# A minibinder for the anaerobic ribonucleoside-triphosphate reductase-activating protein

The target was the anaerobic ribonucleoside-triphosphate reductase-activating protein from Paenibacillaceae.

Target sequence: MNICGYIPESVNEGAGLRAVVFISGCRHACPGCFNKDSWDFEAGTPFTEAEQMRIIRDIKHNPLVDGLTLCGGDPFFSAEECIQFIEHFKEHCPDKTIWAYSGFTFEALLANRKRKQLLLLCDMLIDGRFIEEKKDVSLLYRGSRNQRIIDVKCSLRSNRIVLYNEGVSY

Starting binder sequence: GIQDFLRQAEELNQRLLNGEITADEALAKIKAVVRRLLRYMRRLQREGREREYAAAEAGFGQIIRRFLEVYYIVLSR

The predicted pose of the binder on its target:
């Protein structure tokens, strides 16, 4: 698995202040995707154990960072390697949250054994493919109106989609 | 706007450097500043105020980096 970017402090990829890792590789091929360079699974550099530990330590030692966001291409095409990274991250940063982006829907992720395993490690999922006809630049964290911000644990507990509520987080 | 947040953060940094507040107190106070700035930035984004959002994002980065420098200087004493 390669990564094509790392942003240590971002306000644009989820609630609060987030460290963002851009996982290389996507097969969705969404028309008008603004991050086409990330589609190539060989883009960027190998996400070695040494680089993973460097990033984990960087996040651990930044008390202002609320958590980690996986995006880039689509991390759910690399679910096994992302699971290994997230499990290692949680060992070092148990109190920090996990957000992930996917062009797969929540329902589609639940239907795939390995992708479900990664999803269950996430606190929030931003799901859905970018759809040009539904583009809306005013949306928080999303590119098009079909995309959702899903509270993973609450949705599983209630057996229905529970959307993220910005006013609950302090 | 962003200049008010920059001033508030700089005042906290000086109080921390001068020993007027502890590192734990400074961390709690800067988190409150950061939360208010994030709410301000979300409002700018919803209202389509792109130039003001870009200025706030740049100032936000300055606040974070400067505070962390001061915070770890003080912790190393």
């Amino acid at each position: 698995m390669n990564i094509c970017g790392y942003i240590p402090e971002s306000v644009n990829e989820g609630a609060g202040l987030r460290a963002v890792v851009f996982i290389s590789g996507c097969r969705h091929a969404c028309p008008g995707c603004f991050n086409k360079d990330s589609w190539d699974f060989e883009a960027g550099t190998p996400f070695t154990e040494a680089e993973q530990m460097r990033i984990i330590r960087d996040i651990k030692h930044n008390p202002l960072v609320d958590g980690l966001t996986l995006c880039g291409g689509d991390p759910f095409f690399s679910a096994e390697e992302c699971i290994q990274f997230i499990e290692h991250f949680k060992e070092h940063c148990p109190d920090k949250t996990i957000w992930a982006y996917s062009g797969f829907t929540f329902e589609a992720l639940l239907a795939n054994r390995k992708r479900k395993q990664l999803l269950l490690l996430c606190d929030m999922l931003i799901d859905g493919r970018f759809i040009e006809e539904k583009k809306d630049v005013s949306l928080l964290y999303r590119g098009s109106r079909n995309q959702r911000i899903i509270d993973v644990k609450c949705s599983l507990r209630s057996n229905r989609i529970v959307l993220y509520n910005e006013g609950v987080s302090y | 706007g962003i200049q008010d947040f920059l001033r508030q953060a700089e005042e906290l940094n000086q109080r921390l450097l001068n020993g007027e507040i502890t590192a734990d107190e400074a961390l709690a106070k800067i988190k409150a500043v950061v939360r208010r700035l994030l709410r301000y930035m979300r409002r700018l984004q919803r209202e389509g105020r792109e130039r003001e959002y870009a200025a706030a994002e740049a100032g936000f980065g300055q606040i974070i980096r400067r505070f962390l420098e001061v915070y770890y200087i003080v912790l190393s004493r």

Every structure and every effect on binding described here was predicted by computation, not measured.

## Helices 2 and 3 against the target's loops

The first candidate carried L27F, in the binder's helix 2, and by the model it was far less likely to bind than the starting design. The leucine had rested against the target's P63. Phenylalanine kept that contact and reached the neighbouring L64, while farther along the helix the binder's R35 lost touch with the target's Y170. A rigid aromatic ring may have been too bulky for this spot: touching more of a surface does not always mean fitting it better. The starting design remained the running best.

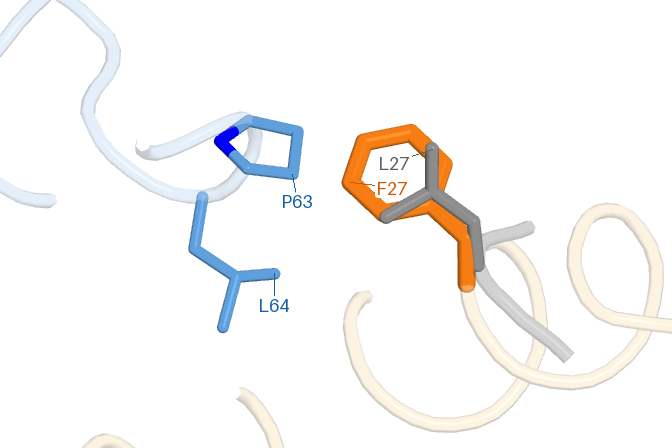
L27F beside the target's P63 and L64, with the old side chain in gray, the new one in orange and target residues in blue. Each close-up shows one of several predicted models, with close polar atoms joined by dashes; some don't hold up in repeat predictions, and the text doesn't count them.

R46N, toward the other end of helix 2, made the design less likely to bind in the prediction. The arginine had only grazed the target's S138 and E166, and asparagine made no lasting contact at all. Such faint contacts explain little. Possibly a positive charge was useful near the acidic E166, or asparagine, a poor helix former, unsettled the binder. The replacement was dropped.

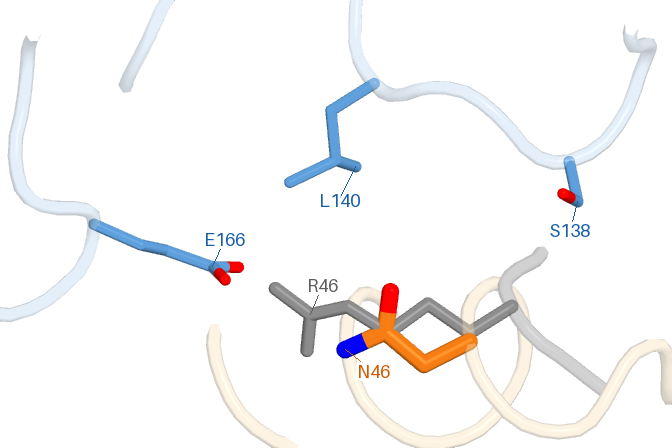
R46N, shown with the target's S138, L140 and E166.

With F60M, in helix 3, the model rated the binder more likely to bind. Phenylalanine had lain against the target's V11 and L17, and methionine covered the same hydrophobic residues. Around it, the binder's V34 gained contact with the target's L17, while its R35 and L68 drew away from the target's Y170 and L64, respectively. Since the partners of position 60 were unchanged, the benefit may have come from shape, with a slimmer, flexible side chain letting the helices settle more comfortably. This candidate became the running best.

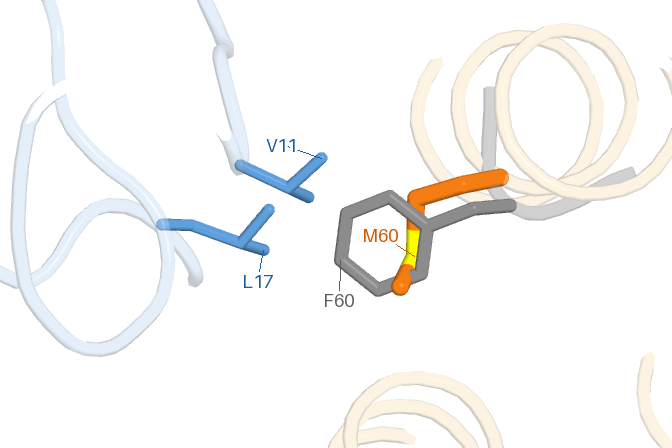
F60M next to V11 and L17 of the target.

The next candidate added R42K in helix 2 and was, by the model, about as likely to bind as the running best. Arginine had leaned on the target's L140 and formed hydrogen bonds to its Y141 and the backbone of its V11. Lysine retained only the L140 contact, and the binder's R35 returned to the target's Y170. Arginine's hydrogen bonds apparently brought little net benefit, as can happen when polar groups must give up water to pair with each other. The lysine was not kept.

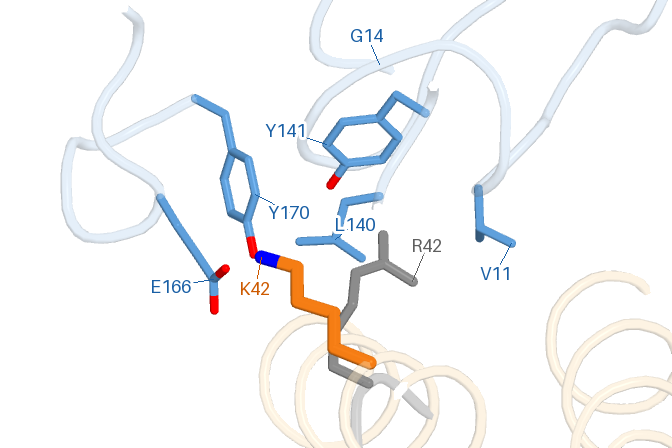
R42K among target residues including V11, L140, Y141 and E166.

E57L/F67G changed helix 3 in two places and left the design far less likely to bind, according to the model. E57 had been hydrogen-bonded to the target's N12, whereas leucine merely brushed that residue and the adjacent V11. F67 had lightly touched the target's L64, and glycine made no stable contact. Elsewhere, the binder's L68 regained the target's L64, and its V34 lost the target's L17. The missing hydrogen bond could have mattered, as could placing a flexible glycine in a helix, but the effects could not be separated. Neither replacement was retained.

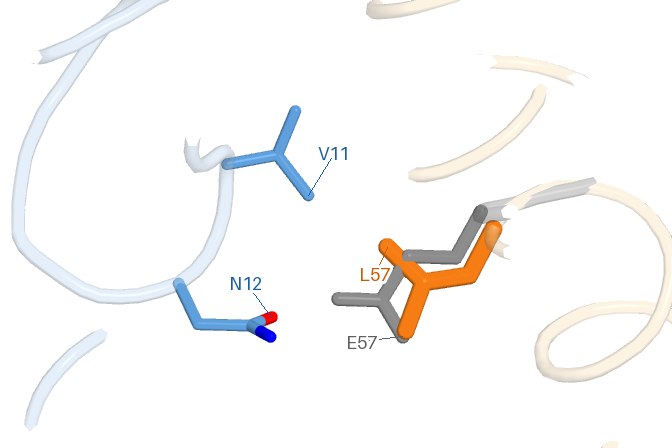
E57L with the target's V11 and N12.

The model judged K31G/Y72I, with one replacement in each of helices 2 and 3, much less likely to bind. K31 had lain against the target's L64, a reminder that lysine has a long hydrocarbon stem beneath its charge, and glycine hardly reached that leucine. Y72 had both rested on the target's H61 and hydrogen-bonded to its backbone, while isoleucine did neither. The binder's L27 picked up the target's L64, but its L68 lost the target's P63. Either replacement might have loosened the hold on this stretch, and the running best stayed as it was.

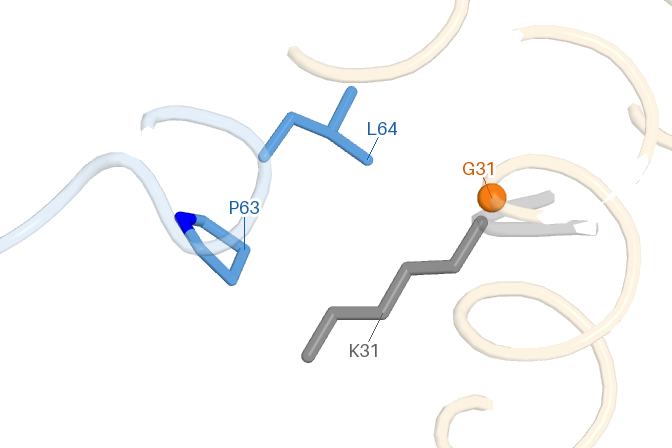
K31G opposite the target's P63 and L64.

## Around the target's V11, N12 and Y141

Combining L38R/E57D, again across helices 2 and 3, gave a candidate that the model found less likely to bind. Like the leucine before it, R38 lay against the target's V11 and G16, and it added a salt bridge to the target's E166. Aspartate, one carbon shorter than glutamate, lost position 57's hydrogen bond to the target's N12, and the binder's V34 parted from the target's L17. The cost may have come from putting a charge on a nonpolar patch, from shortening the acid, or from both. Despite its new salt bridge, the candidate was set aside.

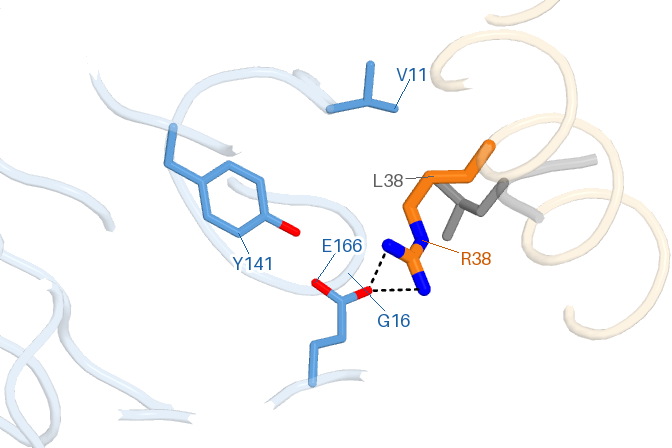
L38R with V11, G16, Y141 and E166 of the target.

R42H, in helix 2, was more likely to bind than the running best, by the model. Histidine preserved arginine's hydrogen bond to the backbone of the target's V11 and its contact with the target's L140, but it nestled against the adjacent Y141 instead of hydrogen-bonding to it. A compact polar ring may suit a site that offers a backbone partner right beside hydrophobic side chains.

The changes also spread along the interface. The binder's K31 gained a hydrogen bond to the backbone of the target's P63, its Q45 took over from its E57 in bonding to the target's N12, and its F67 closed in on the target's L64. Binder V34 lost contact with target L17. Some of the benefit could have lain in these shifts. The running best now carried R42H/F60M.

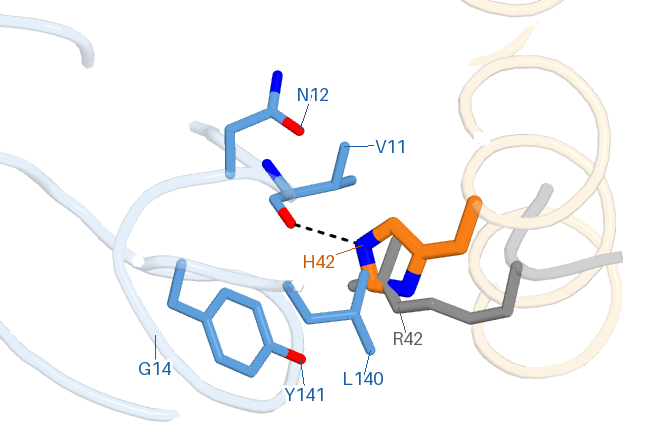
R42H surrounded by the target's V11, N12, G14, L140 and Y141.

For L27M/H42Y, both in helix 2, the prediction was a design far less likely to bind. Methionine extended position 27's contact from the target's P63 to its L64. Tyrosine still met the target's L140 but gave up histidine's contact with Y141 and its bond to the V11 backbone. The recently gained contacts of the binder's K31, Q45 and F67 disappeared, while its E57 bonded to the target's N12 again. Tyrosine was plausibly too large for the space histidine had occupied, although methionine may have shared the blame. Both replacements were discarded.

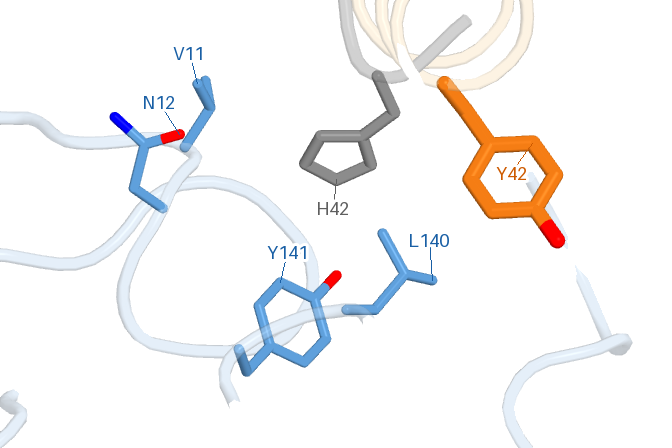
H42Y near the target's V11, N12, L140 and Y141.

## Helix 2 over the target's L17, P63 and L64

L27F was then tried on the R42H/F60M running best, and the modelled result was less likely to bind. As before, the ring touched the target's P63 and L64, where leucine had rested on P63 alone. This time the binder's K31 lost its hydrogen bond to that proline's backbone, and the binder's Y71 lost contact with the proline too. The penalty was smaller than in the starting design, but its recurrence supported the idea that phenylalanine crowded this corner. Leucine stayed.

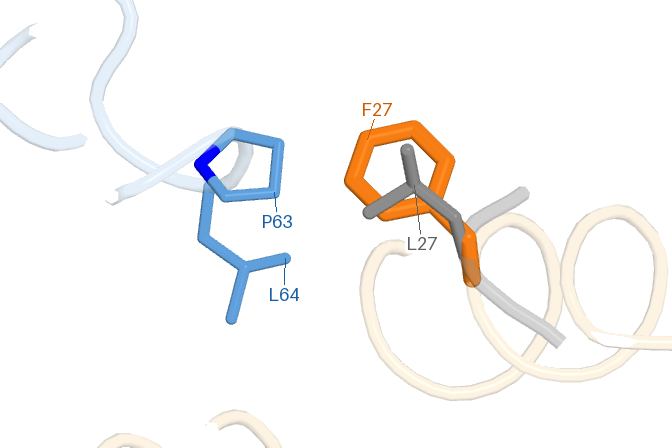
L27F alongside P63 and L64 of the target.

The helix 2 pair I30Q/L38I made the binder more likely to bind, in the model's estimate. Position 30 only skimmed the target's L64, whether as isoleucine or as glutamine. At position 38, isoleucine kept leucine's contacts with the target's V11 and G16 and reached its L17 as well. The binder's L27 also gained the target's L64, while its K31 lost the bond to the backbone of target P63. Isoleucine branches closer to the main chain than leucine does, which may have matched this patch better, but no candidate separated that effect from I30Q. Both were carried forward, making I30Q/L38I/R42H/F60M the running best.

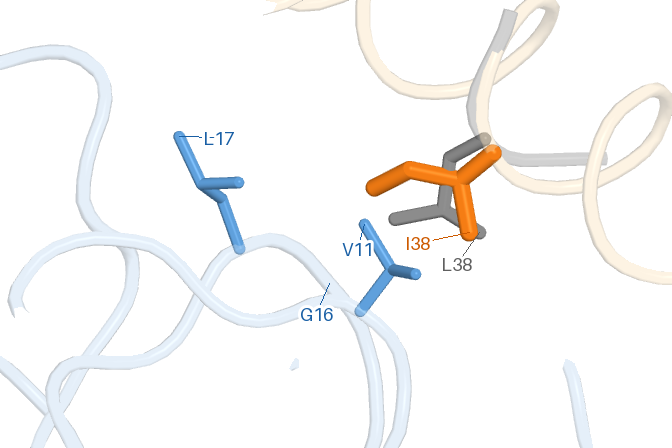
L38I facing the target's V11, G16 and L17.

Q45E/L75K, in helices 2 and 3 respectively, left the predicted likelihood of binding about the same. Glutamine's hydrogen bond to the target's N12 gave way to a glancing contact from glutamate, and position 75 had no consistent target partner before or after. The binder's Y53 also lost its bond to that asparagine, and its M41 slipped off the target's V11. That so little followed suggested that these hydrogen bonds were not a main support of the interface. The pair was not adopted.

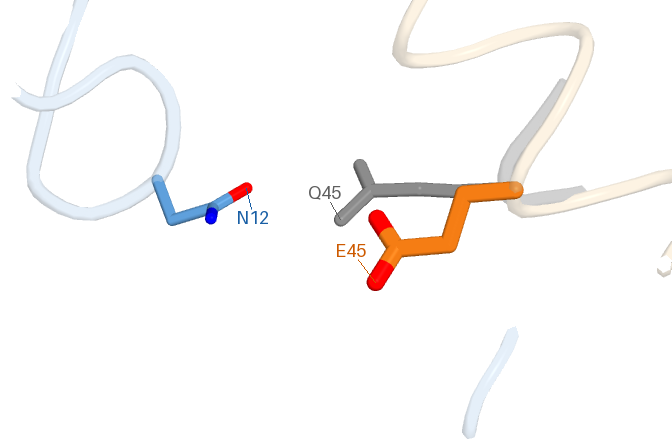
Q45E beside the target's N12.

A candidate with V34L, in helix 2, was neither clearly more nor clearly less likely to bind, by the model. Valine had sat at the very edge of the target's L17 and L64, and the longer leucine made proper contact with L64. The binder's K31 recovered its bond to the backbone of target P63, and its M60, which by then had eased away from the target's V11 and L17, met them again. These added contacts did not explain the flat outcome. The running best kept its valine.

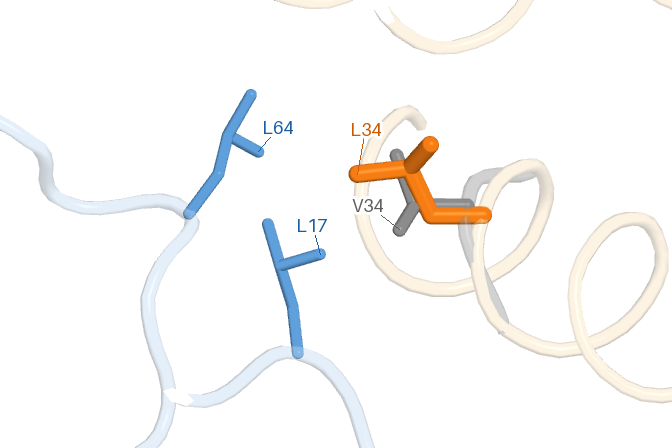
V34L with the target's L17 and L64.

## The polar rim and the patch beside it

Q45R/E50K, in helices 2 and 3, scarcely changed how likely the model thought the design was to bind. Arginine hydrogen-bonded to the target's N12 as glutamine had, and neither glutamate nor lysine at position 50 engaged the target. This end of the binder seemed to tolerate a sizeable shift toward positive charge without profiting from it. The running best was unchanged.

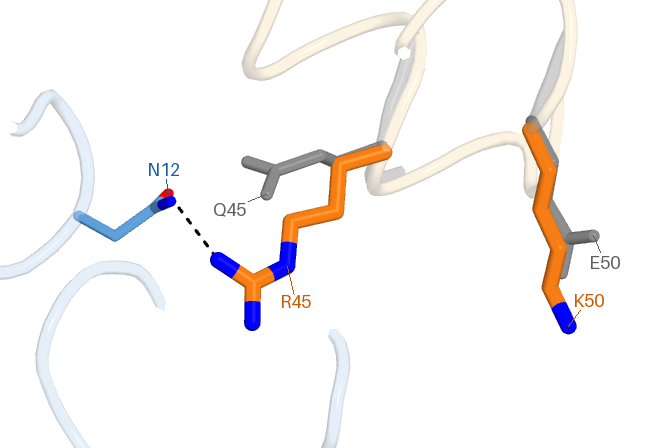
Q45R/E50K, shown with N12 of the target.

With R46K/R65A, also in helices 2 and 3, the design was predicted to be about equally likely to bind. Lysine brushed the target's S138 just as arginine had, and position 65 made no persistent contact in either form. Set beside R46N, this fitted a preference at position 46 for a long, positive, helix-friendly residue, without showing which of those properties counted. Neither replacement was carried on.

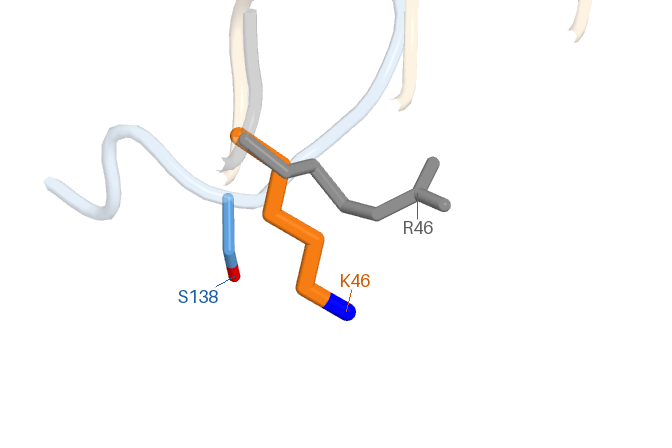
R46K near the target's S138.

Next came K31F/I38V in helix 2, which the model rated less likely to bind. Phenylalanine lay against the target's L64, as lysine had. Valine, a carbon smaller than isoleucine, held on to the target's V11 but lost its G16 and L17. The binder's I64 also left that leucine, although binder R35 reached target G16 and binder M60 met target V11 and L17. An underfilled patch at position 38 was a reasonable explanation, but a cost from K31F could not be excluded. The running best retained K31 and I38.

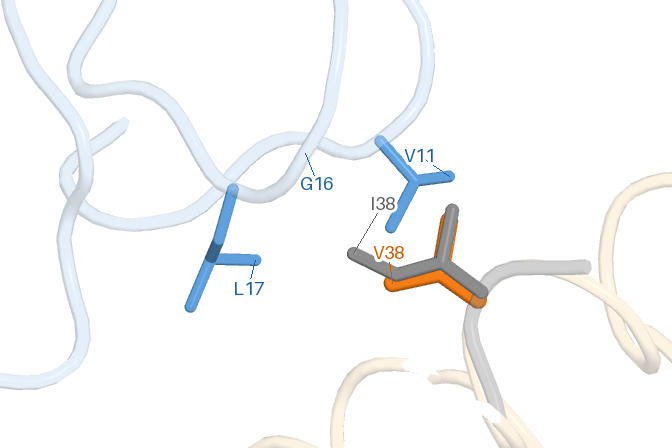
I38V opposite V11, G16 and L17 of the target.

R35E reversed a charge in helix 2, and by the model the design stayed about as likely to bind. Arginine had formed a salt bridge with the target's D66 and rested against its Y170, whereas glutamate found no regular partner. Salt bridges open to water often contribute less than their appearance suggests, which may have been the case here. The replacement was not taken up.

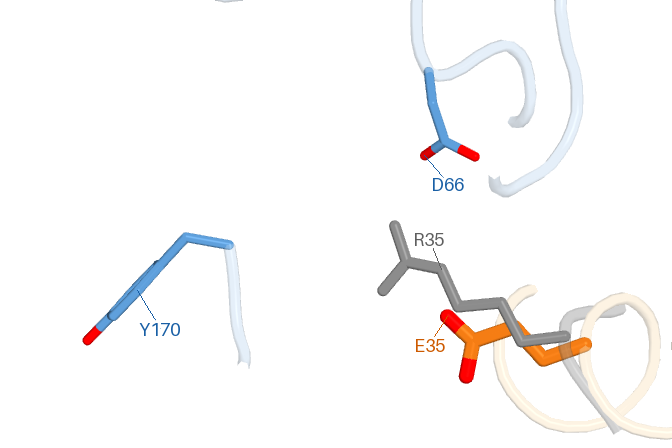
R35E with the target's D66 and Y170.

## The interface as a whole

The best design overall carried I30Q/L38I/R42H/F60M and was, by the model, far more likely to bind than the starting design. Its interface was predicted with confidence.

Final binder sequence: GIQDFLRQAEELNQRLLNGEITADEALAKQKAVVRRLIRYMHRLQREGREREYAAAEAGMGQIIRRFLEVYYIVLSR

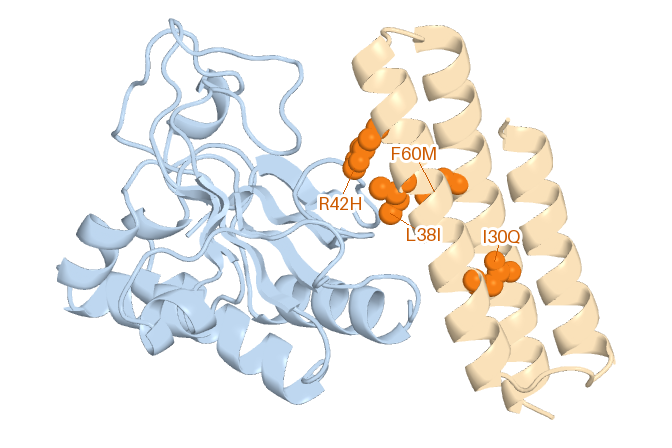
The final complex, with the target in pale blue, the binder in pale orange and the side chains of I30Q/L38I/R42H/F60M as orange spheres.

The predictions favored a binder that laid closely fitting nonpolar side chains over the target's loops. At the target's V11, G16 and L17, that meant binder I38, supported by M41 and I64. Candidates with valine or arginine at position 38 fared worse, though every replacement there came with a second one. Methionine was preferred to phenylalanine at binder position 60, even though it was not among the final design's firm contacts. At position 42 the predictions favored histidine, whose small ring linked the target's V11 backbone with L140 and Y141.

Along the target's H61 to L64, the favored design used binder L27, K31, I64, F67, L68, Y71 and Y72, a largely hydrophobic set in which Y72 also supplied a hydrogen bond. The polar rim was more forgiving: binder positions 35 and 45 accepted either charge, and position 46 accepted arginine or lysine.

The predictions argued most directly against phenylalanine at binder position 27 and asparagine at 46. On the weaker evidence of paired replacements, they also discouraged methionine at 27, tyrosine at 42, glycine or phenylalanine at 31, leucine or aspartate at 57, glycine at 67 and isoleucine at 72. Extra contacts alone did not reliably improve predicted binding, and the model appeared to favor side chains whose size and shape matched the space available.